Q: The target is a DUF2187 family protein from Lactobacillales, possibly just one domain of it: MKIEFITQTPFGTIISLDDFAPDSKVIGAYITVDGKTLHQIKGIAVELRTEILVNKTDKLIEGQEVKFLQVA

The starting binder is a nanobody: DVQLVESGGGLVQPGGSLRLSCAASESGFSRYVTAWYRQGPGEQRELVAVIASSGSTRYADSVKGRFTISRDNAKNMVYLLMSNLRPEDTAVYYCNRSSLGPWGQGTQVTVSS

Here is the predicted structure of the unmutated complex.
């Protein structure tokens, strides 16, 4: 799935995806766009499971392919 | 920025059907994740249905099997087909691509005898 929009907020960066996040628990899990750098999911829009919250310092851009990683 | 306009609401009897439309000012907008929300009298706004860019859909349990979200990219439209309507479906309906807004004026759906 790909990033459609990035919205900066005072409490973090909201990543709007083009599809639904996995049905499994995702808060505290990670995403990656390069298979190397991990970005922790800090929150998810509970009902609209296409929006996730990451840290302001995470460097993500529109159009990047995102992979969800399980918590190890 | 892009504005979404809801239409197609009205007064309908229980068991009836209604199709709501979500139009955007910019071409290609219907290709994005789009969601329908509703807010009944004295209630909080709640998610009703979502269509992902892939075409995958999700529905609130309260409307599953009765409502269908769809898109027509050629017309830059997203629709909500509501069937077997009940009085509890009475609300102002909004479409949006984000949980944060901005929100349009909405379209009133009233289900009453």
């Amino acid at each position: 799935m790909k990033i459609e929009f990035i919205t900066q907020t005072p409490f973090g960066t909201i990543i709007s995806l083009d599809d639904f996040a996995p049905d499994s628990k995702v808060i505290g899990a990670y995403i990656t766009v390069d298979g190397k750098t991990l970005h922790q999911i800090k929150g998810i829009a509970v009902e609209l499971r296409t929006e996730i919250l990451v840290n302001k310092t995470d460097k993500l851009i529109e159009g990047q392919e995102v992979k969800f990683l399980q918590v190890a | 920025d892009v504005q979404l306009v809801e239409s197609g609401g009205g007064l309908v009897q229980p068991g009836g059907s209604l199709r709501l439309s979500c139009a955007a000012s910019e071409s290609g907008f219907s290709r994005y994740v789009t969601a329908w929300y509703r807010q009944g009298p004295g209630e909080q706004r709640e998610l009703v249905a979502v269509i992902a860019s892939s075409g995958s859909t999700r529905y609130a349990d309260s409307v599953k099997g009765r409502f269908t979200i769809s898109r027509d990219n050629a017309k830059n439209m997203v629709y909500l087909l509501m069937s077997n309507l009940r009085p509890e479906d009475t609300a102002v309906y909004y479409c949006n691509r984000s949980s944060l807004g901005p929100w349009g004026q909405g379209t009133q759906v009233t289900v009453s005898s």

Where do they meet?

A: On a largely acidic surface of strands and loops. The binder's CDR1 lies against target Glu4, and CDR2 covers the target loop bearing Asp18, Asp19, Phe20 and Asp23. CDR3 reaches target Phe5, Ile14 and Glu51, while framework Leu47 rests against target Glu47 and Leu48. Numbering runs sequentially along each chain and follows no antibody scheme.

All structures here, and all gains or losses in binding, are computed rather than measured. Each mutant is compared with its parent, the best design up to that point.

Q: How does S56N, in CDR2, compare with the starting design?

A: It probably outperforms it. Ser56 only rests against target Phe20, whereas Asn56 keeps that contact and hydrogen-bonds to target Asp19. The longer amide presumably reaches a carboxylate that serine cannot. This mutant becomes the parent.

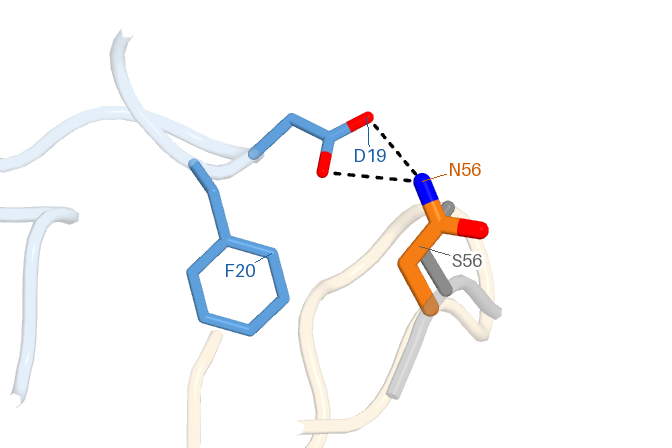
S56N beside target Asp19 and Phe20, with the old side chain in gray, the new one in orange and target residues in blue. Only one of the repeated predictions is pictured each time, with dashes for its possible hydrogen bonds; the text follows the consensus of the predictions, so the two can differ.

Q: Is predicted binding impaired by V33T, in CDR1?

A: Yes, impaired. Thr33 keeps valine's backbone hydrogen bond to target Glu4 and its contact with Thr50. It gives up packing against target Asp18 but adds hydrogen bonds to Glu4 and the Leu17 backbone. These contacts look favorable and don't explain the loss. Val33 stays.

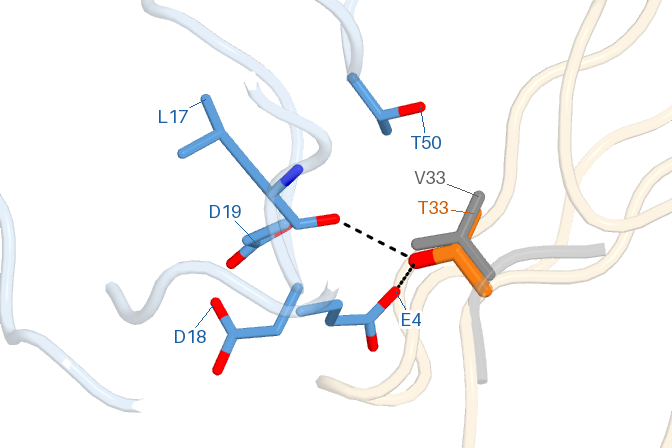
V33T with target Glu4, Leu17, Asp18, Asp19 and Thr50.

Q: Does S54T, in CDR2, raise, lower or preserve binding?

A: It is predicted to preserve it. Both hydroxyl side chains hydrogen-bond to target Asp19. Threonine also packs against that residue, with no evident benefit, so the parent is unchanged.

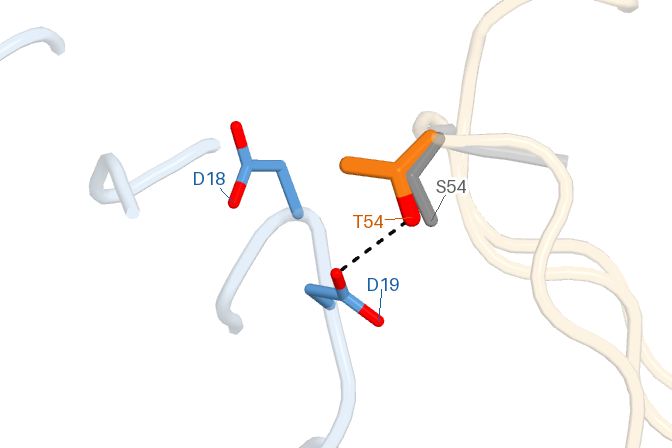
S54T with target Asp18 and Asp19.

Q: Tighter or looser binding after S53N/S54Y?

A: Neither, really, in the prediction. Asn53 keeps the backbone pairing with target Asp18 and trades serine's hydrogen bond to target Glu4 for one to Asp18. Tyr54 loses the bond to target Asp19 and finds no lasting partner. Binder Leu47 and Ala52 each lose a contact too, so the tie is hard to explain. Neither mutation is kept.

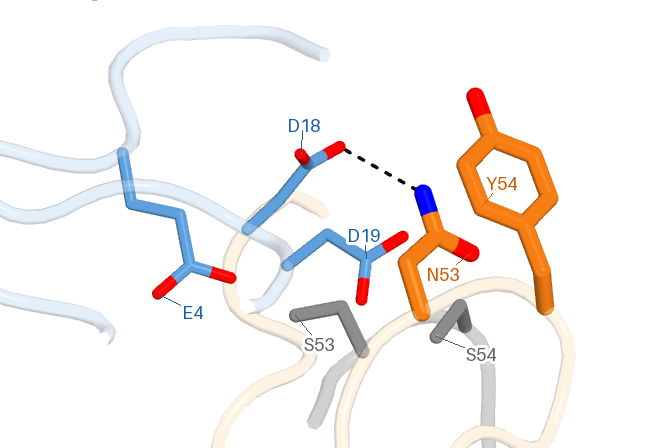
S53N/S54Y with target Glu4, Asp18 and Asp19.

Q: Can N56D/R58K, both in CDR2, be regarded as beneficial?

A: No, the pair is predicted to be detrimental. Asp56 replaces the hydrogen bond to target Asp19 with a neighboring negative charge. Lys58 retains arginine's salt bridge to target Asp23 and its contact with Phe20, and avoids the nearby positive charge of target Arg49. Repulsion at 56 is therefore the likelier cause, though it isn't isolated. The parent stands.

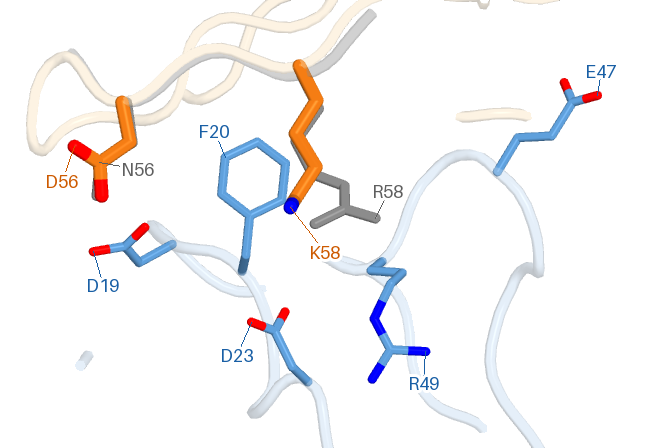
N56D/R58K with target Asp19, Phe20, Asp23, Glu47 and Arg49.

Q: How does S99G, in CDR3, measure up to the parent?

A: It probably underperforms it. Ser99 holds target Glu51 through both backbone and side-chain hydrogen bonds, while Gly99 makes no steady contact. Removing the hydroxyl, and perhaps loosening the loop, seems to release this anchor. Ser99 stays.

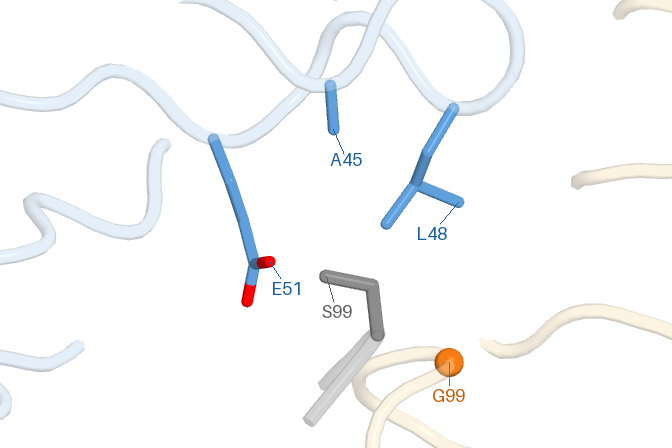
S99G with target Ala45, Leu48 and Glu51.

Q: Is binding impaired by T57I/S98P/L100R?

A: No, it's preserved in the model. Position 57, in CDR2, only grazes target Phe20 either way. In CDR3, Pro98 exchanges a hydrogen bond to target Glu51 for packing against Leu48, and Arg100 lies against target Phe5 where leucine met Ile14. Binder Val33 and Ser99 lose backbone hydrogen bonds while Ser54 gains one. Gains and losses may cancel, and the set is not kept.

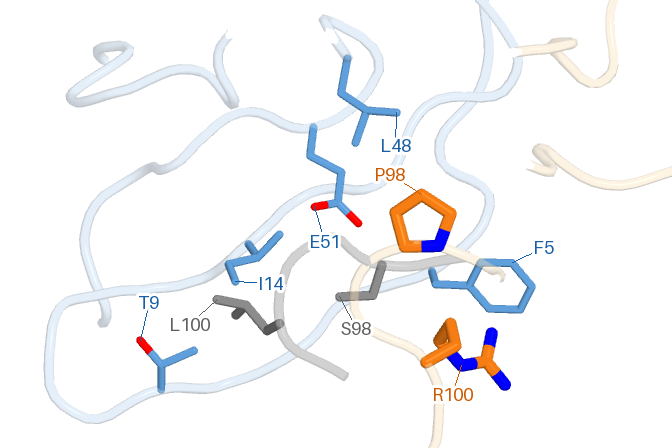
S98P/L100R with target Phe5, Thr9, Ile14, Leu48 and Glu51.

Q: Does T57I/S98R/L100Y raise, lower or preserve binding?

A: It is predicted to raise it. Tyr100 keeps leucine's contact with target Ile14 and adds a hydrogen bond to Thr7. Arg98 loses serine's bond to target Glu51 and only brushes that residue, Phe5, Thr7 and Leu48. Ile57 remains marginal. Tyrosine's ring and hydroxyl plausibly suit this partly polar strand surface, but the credit belongs to the set. All three enter the new parent.

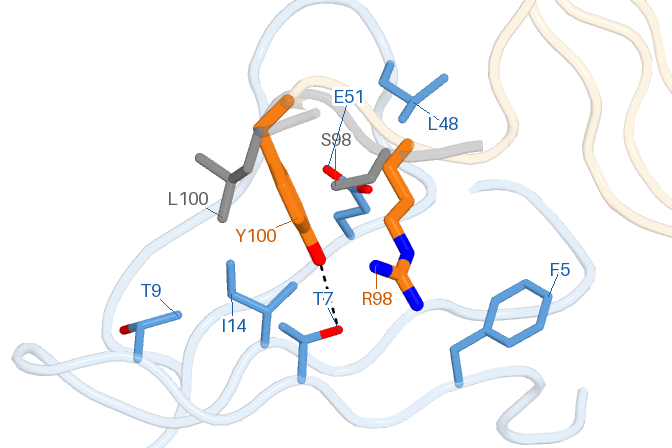
S98R/L100Y with target Phe5, Thr7, Thr9, Ile14, Leu48 and Glu51.

Q: Tighter or looser after S99D?

A: Looser, as modelled. Serine's hydrogen bonds to target Glu51 and its contact with Leu48 disappear, leaving one carboxylate near another. Binder Val33 and Arg97 also lose contacts, suggesting that the repulsion unsettles the wider interface. Ser99 is retained.

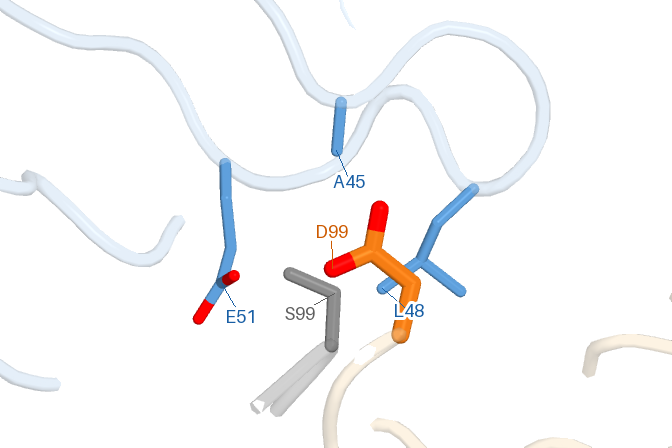
S99D with target Ala45, Leu48 and Glu51.

Q: Can R98W be regarded as beneficial?

A: No, it is predicted to be inconsequential. Trp98 settles against target Phe5, replacing arginine's glancing contacts, but binder Val33 loses its backbone hydrogen bond to target Glu4. The aromatic pairing brings no apparent net gain, so Arg98 stays.

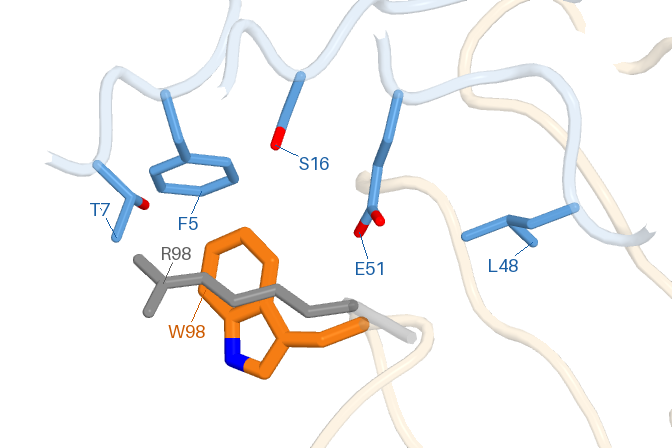
R98W with target Phe5, Thr7, Ser16, Leu48 and Glu51.

Q: How does S54T/R97Q compare with the parent?

A: It probably outperforms it. Thr54 hydrogen-bonds to and packs against target Asp19, just as serine does in this parent. In CDR3, Arg97 lies against target Phe5, whereas Gln97 merely skims Phe5 and Glu51. Binder Leu47 regains contact with target Leu48. S54T alone was neutral earlier, which points toward Gln97, although its own contacts offer no reason. Both are carried forward.

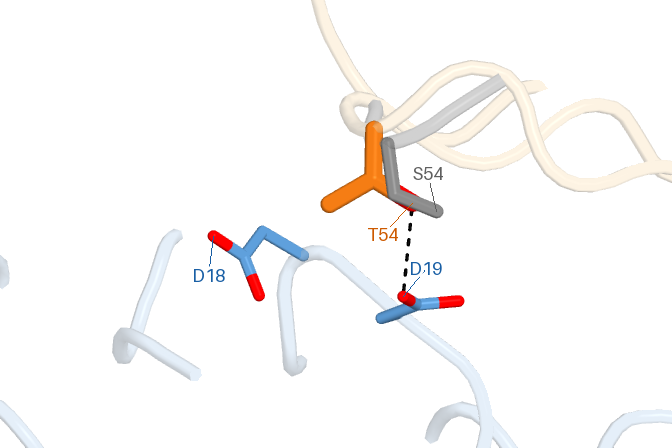
S54T with target Asp18 and Asp19.

Q: Is predicted binding impaired by S99D/Y100F?

A: Yes, impaired. Asp99 keeps the backbone bond to target Glu51 and touches Ala45, but loses the side-chain bond. The parent's Tyr100 now spans target Thr7, Thr9, Phe11 and Ile14, while Phe100 reaches only Thr7 and Ile14. Since S99D was unfavorable alone, phenylalanine's share is uncertain. Both are discarded.

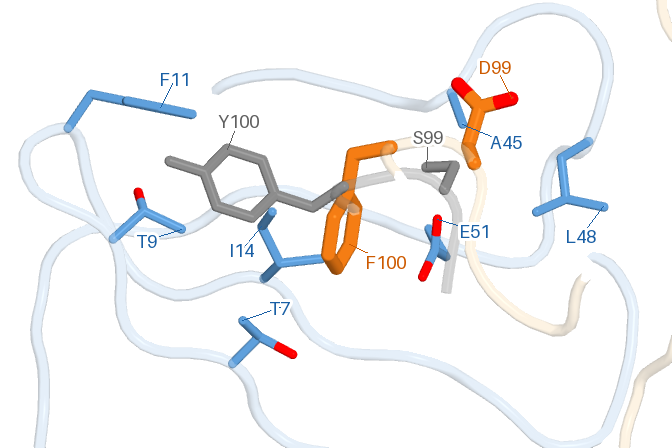
S99D/Y100F with target Thr7, Thr9, Phe11, Ile14, Ala45, Leu48 and Glu51.

Q: On the current parent, does V33T raise, lower or preserve binding?

A: It is predicted to raise it. As before, Thr33 gives up packing against target Asp18 and adds hydrogen bonds to Glu4 and the Leu17 backbone. A hydroxyl suits those partners, yet the same bonds accompanied a loss earlier. The intervening CDR2 and CDR3 mutations may matter, but the contacts don't show how. Thr33 joins the parent.

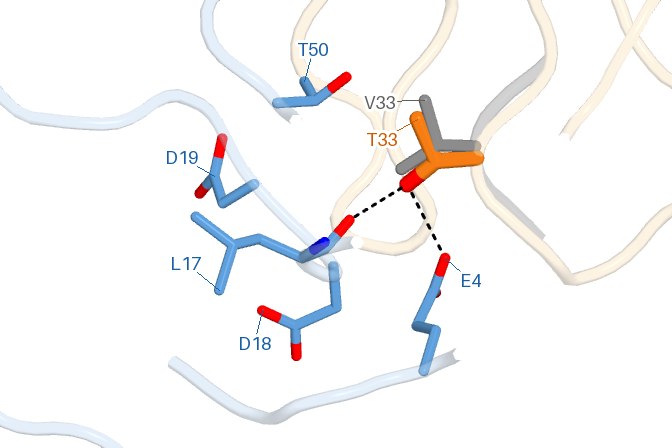
V33T with target Glu4, Leu17, Asp18, Asp19 and Thr50.

Q: Tighter or looser after A35G, in CDR1?

A: Neither, by the computation. Ala35 only grazes target Leu48, and glycine has no stable contact, so the methyl appears to contribute little. Binder Leu47 shifts from target Glu47 to Val46, and binder Arg58 picks up target Leu48. Ala35 stays.

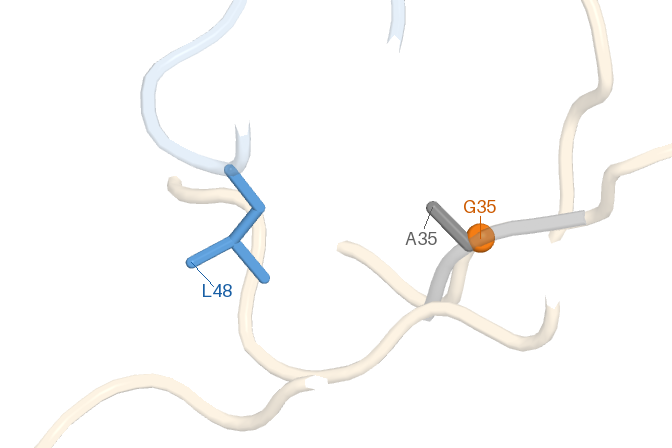
A35G with target Leu48.

Q: Can R58M/Y100W be regarded as beneficial?

A: No, the model finds it detrimental. Met58 still lies against target Phe20 and avoids the like charge of Arg49, but cannot form the salt bridge to Asp23. Trp100 covers everything tyrosine does, plus target Pro10. The missing salt bridge may outweigh that extra coverage, though tryptophan could also fit less well. Neither is kept.

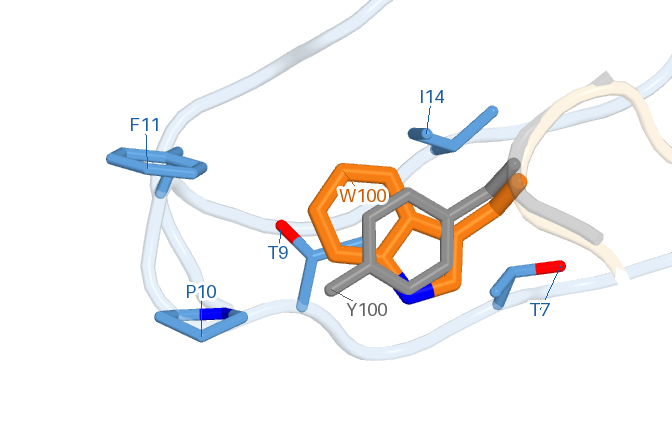
Y100W with target Thr7, Thr9, Pro10, Phe11 and Ile14.

Q: How does Q97R fare against the parent?

A: It probably underperforms it by a wide margin. Both side chains touch the target only lightly, around Phe5 and Glu51. With arginine, however, binder Tyr32 loses target Glu4, and binder Tyr100 loses target Thr7 and Thr9. The larger, charged residue may disturb how its neighbors sit, which would also fit the earlier gain with R97Q. Gln97 stays.

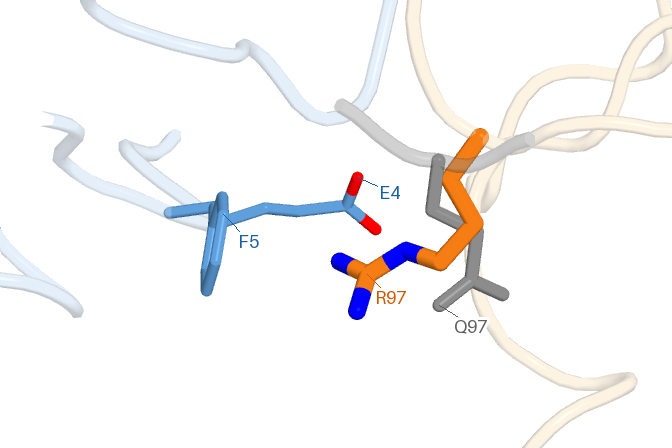
Q97R with target Glu4 and Phe5.

Q: Is predicted binding impaired by N56Q/R58L/R98K?

A: Yes, severely. Gln56 loses the hydrogen bond to target Asp19, and Leu58 loses the salt bridge to Asp23, although both still meet Phe20. Lys98 rests against target Phe5, as arginine does in this parent. Losing two polar links in CDR2 is the likely cause, but no single mutation can be blamed. The parent is retained.

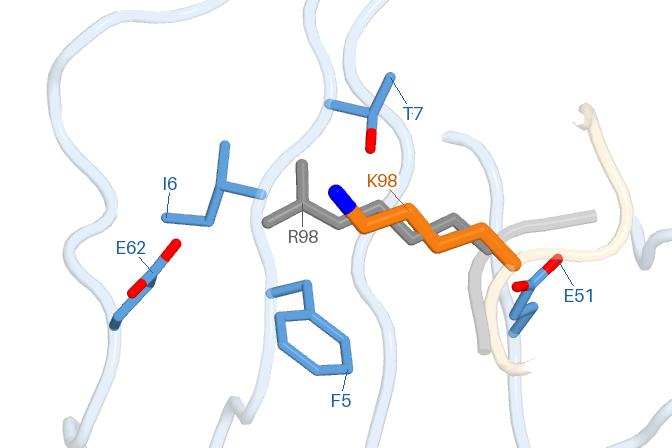
R98K with target Phe5, Ile6, Thr7, Glu51 and Glu62.

Q: Which design comes out best overall?

A: The one carrying V33T/S54T/S56N/T57I/R97Q/S98R/L100Y. It is predicted to bind far better than the start, and its interface is modelled with confidence.

Its sequence is: DVQLVESGGGLVQPGGSLRLSCAASESGFSRYTTAWYRQGPGEQRELVAVIASTGNIRYADSVKGRFTISRDNAKNMVYLLMSNLRPEDTAVYYCNQRSYGPWGQGTQVTVSS

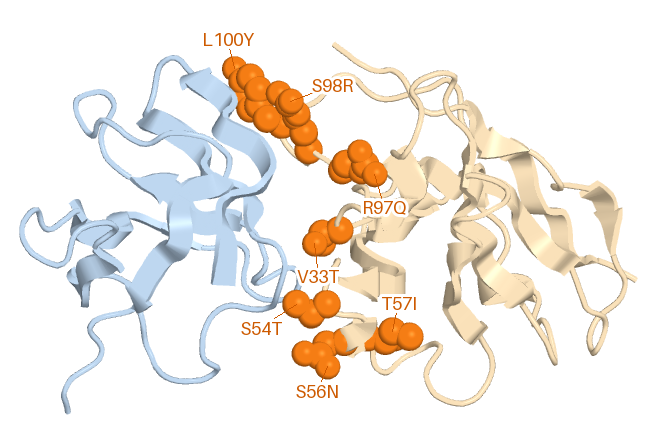
The final complex, with the target in pale blue, the binder in pale orange and side chains that differ from the start as orange spheres.

Q: What does this target want from a binder?

A: The predictions favor small, neutral hydrogen-bond donors facing its carboxylates. The binder's Ser99 holds target Glu51, Asn56 and Thr54 engage Asp19, and Ser53 links Glu4 and the Asp18 backbone. Thr33 also bonds to target Glu4, but is favored only in the later background.

Around these, the models favor a positive side chain at binder position 58 for target Asp23, and tyrosine at 100 across target Thr7, Thr9, Phe11 and Ile14, though neither preference is isolated. Binder Leu47 and Val50 provide hydrophobic cover for target Leu48, and Val50 also for Phe20, while binder Tyr32 rests against target Glu4 and Phe5. Position 97 does better with glutamine than arginine despite little direct contact. Positions 35, 54 and 98 appear more tolerant.

The predictions argue against glycine or aspartate at 99 and arginine at 97. Less directly, they disfavor aspartate at 56 and uncharged replacements at 58. Although the site is acidic, they favor positive charge where it has a clear partner, and extra contacts alone do not ensure a predicted gain.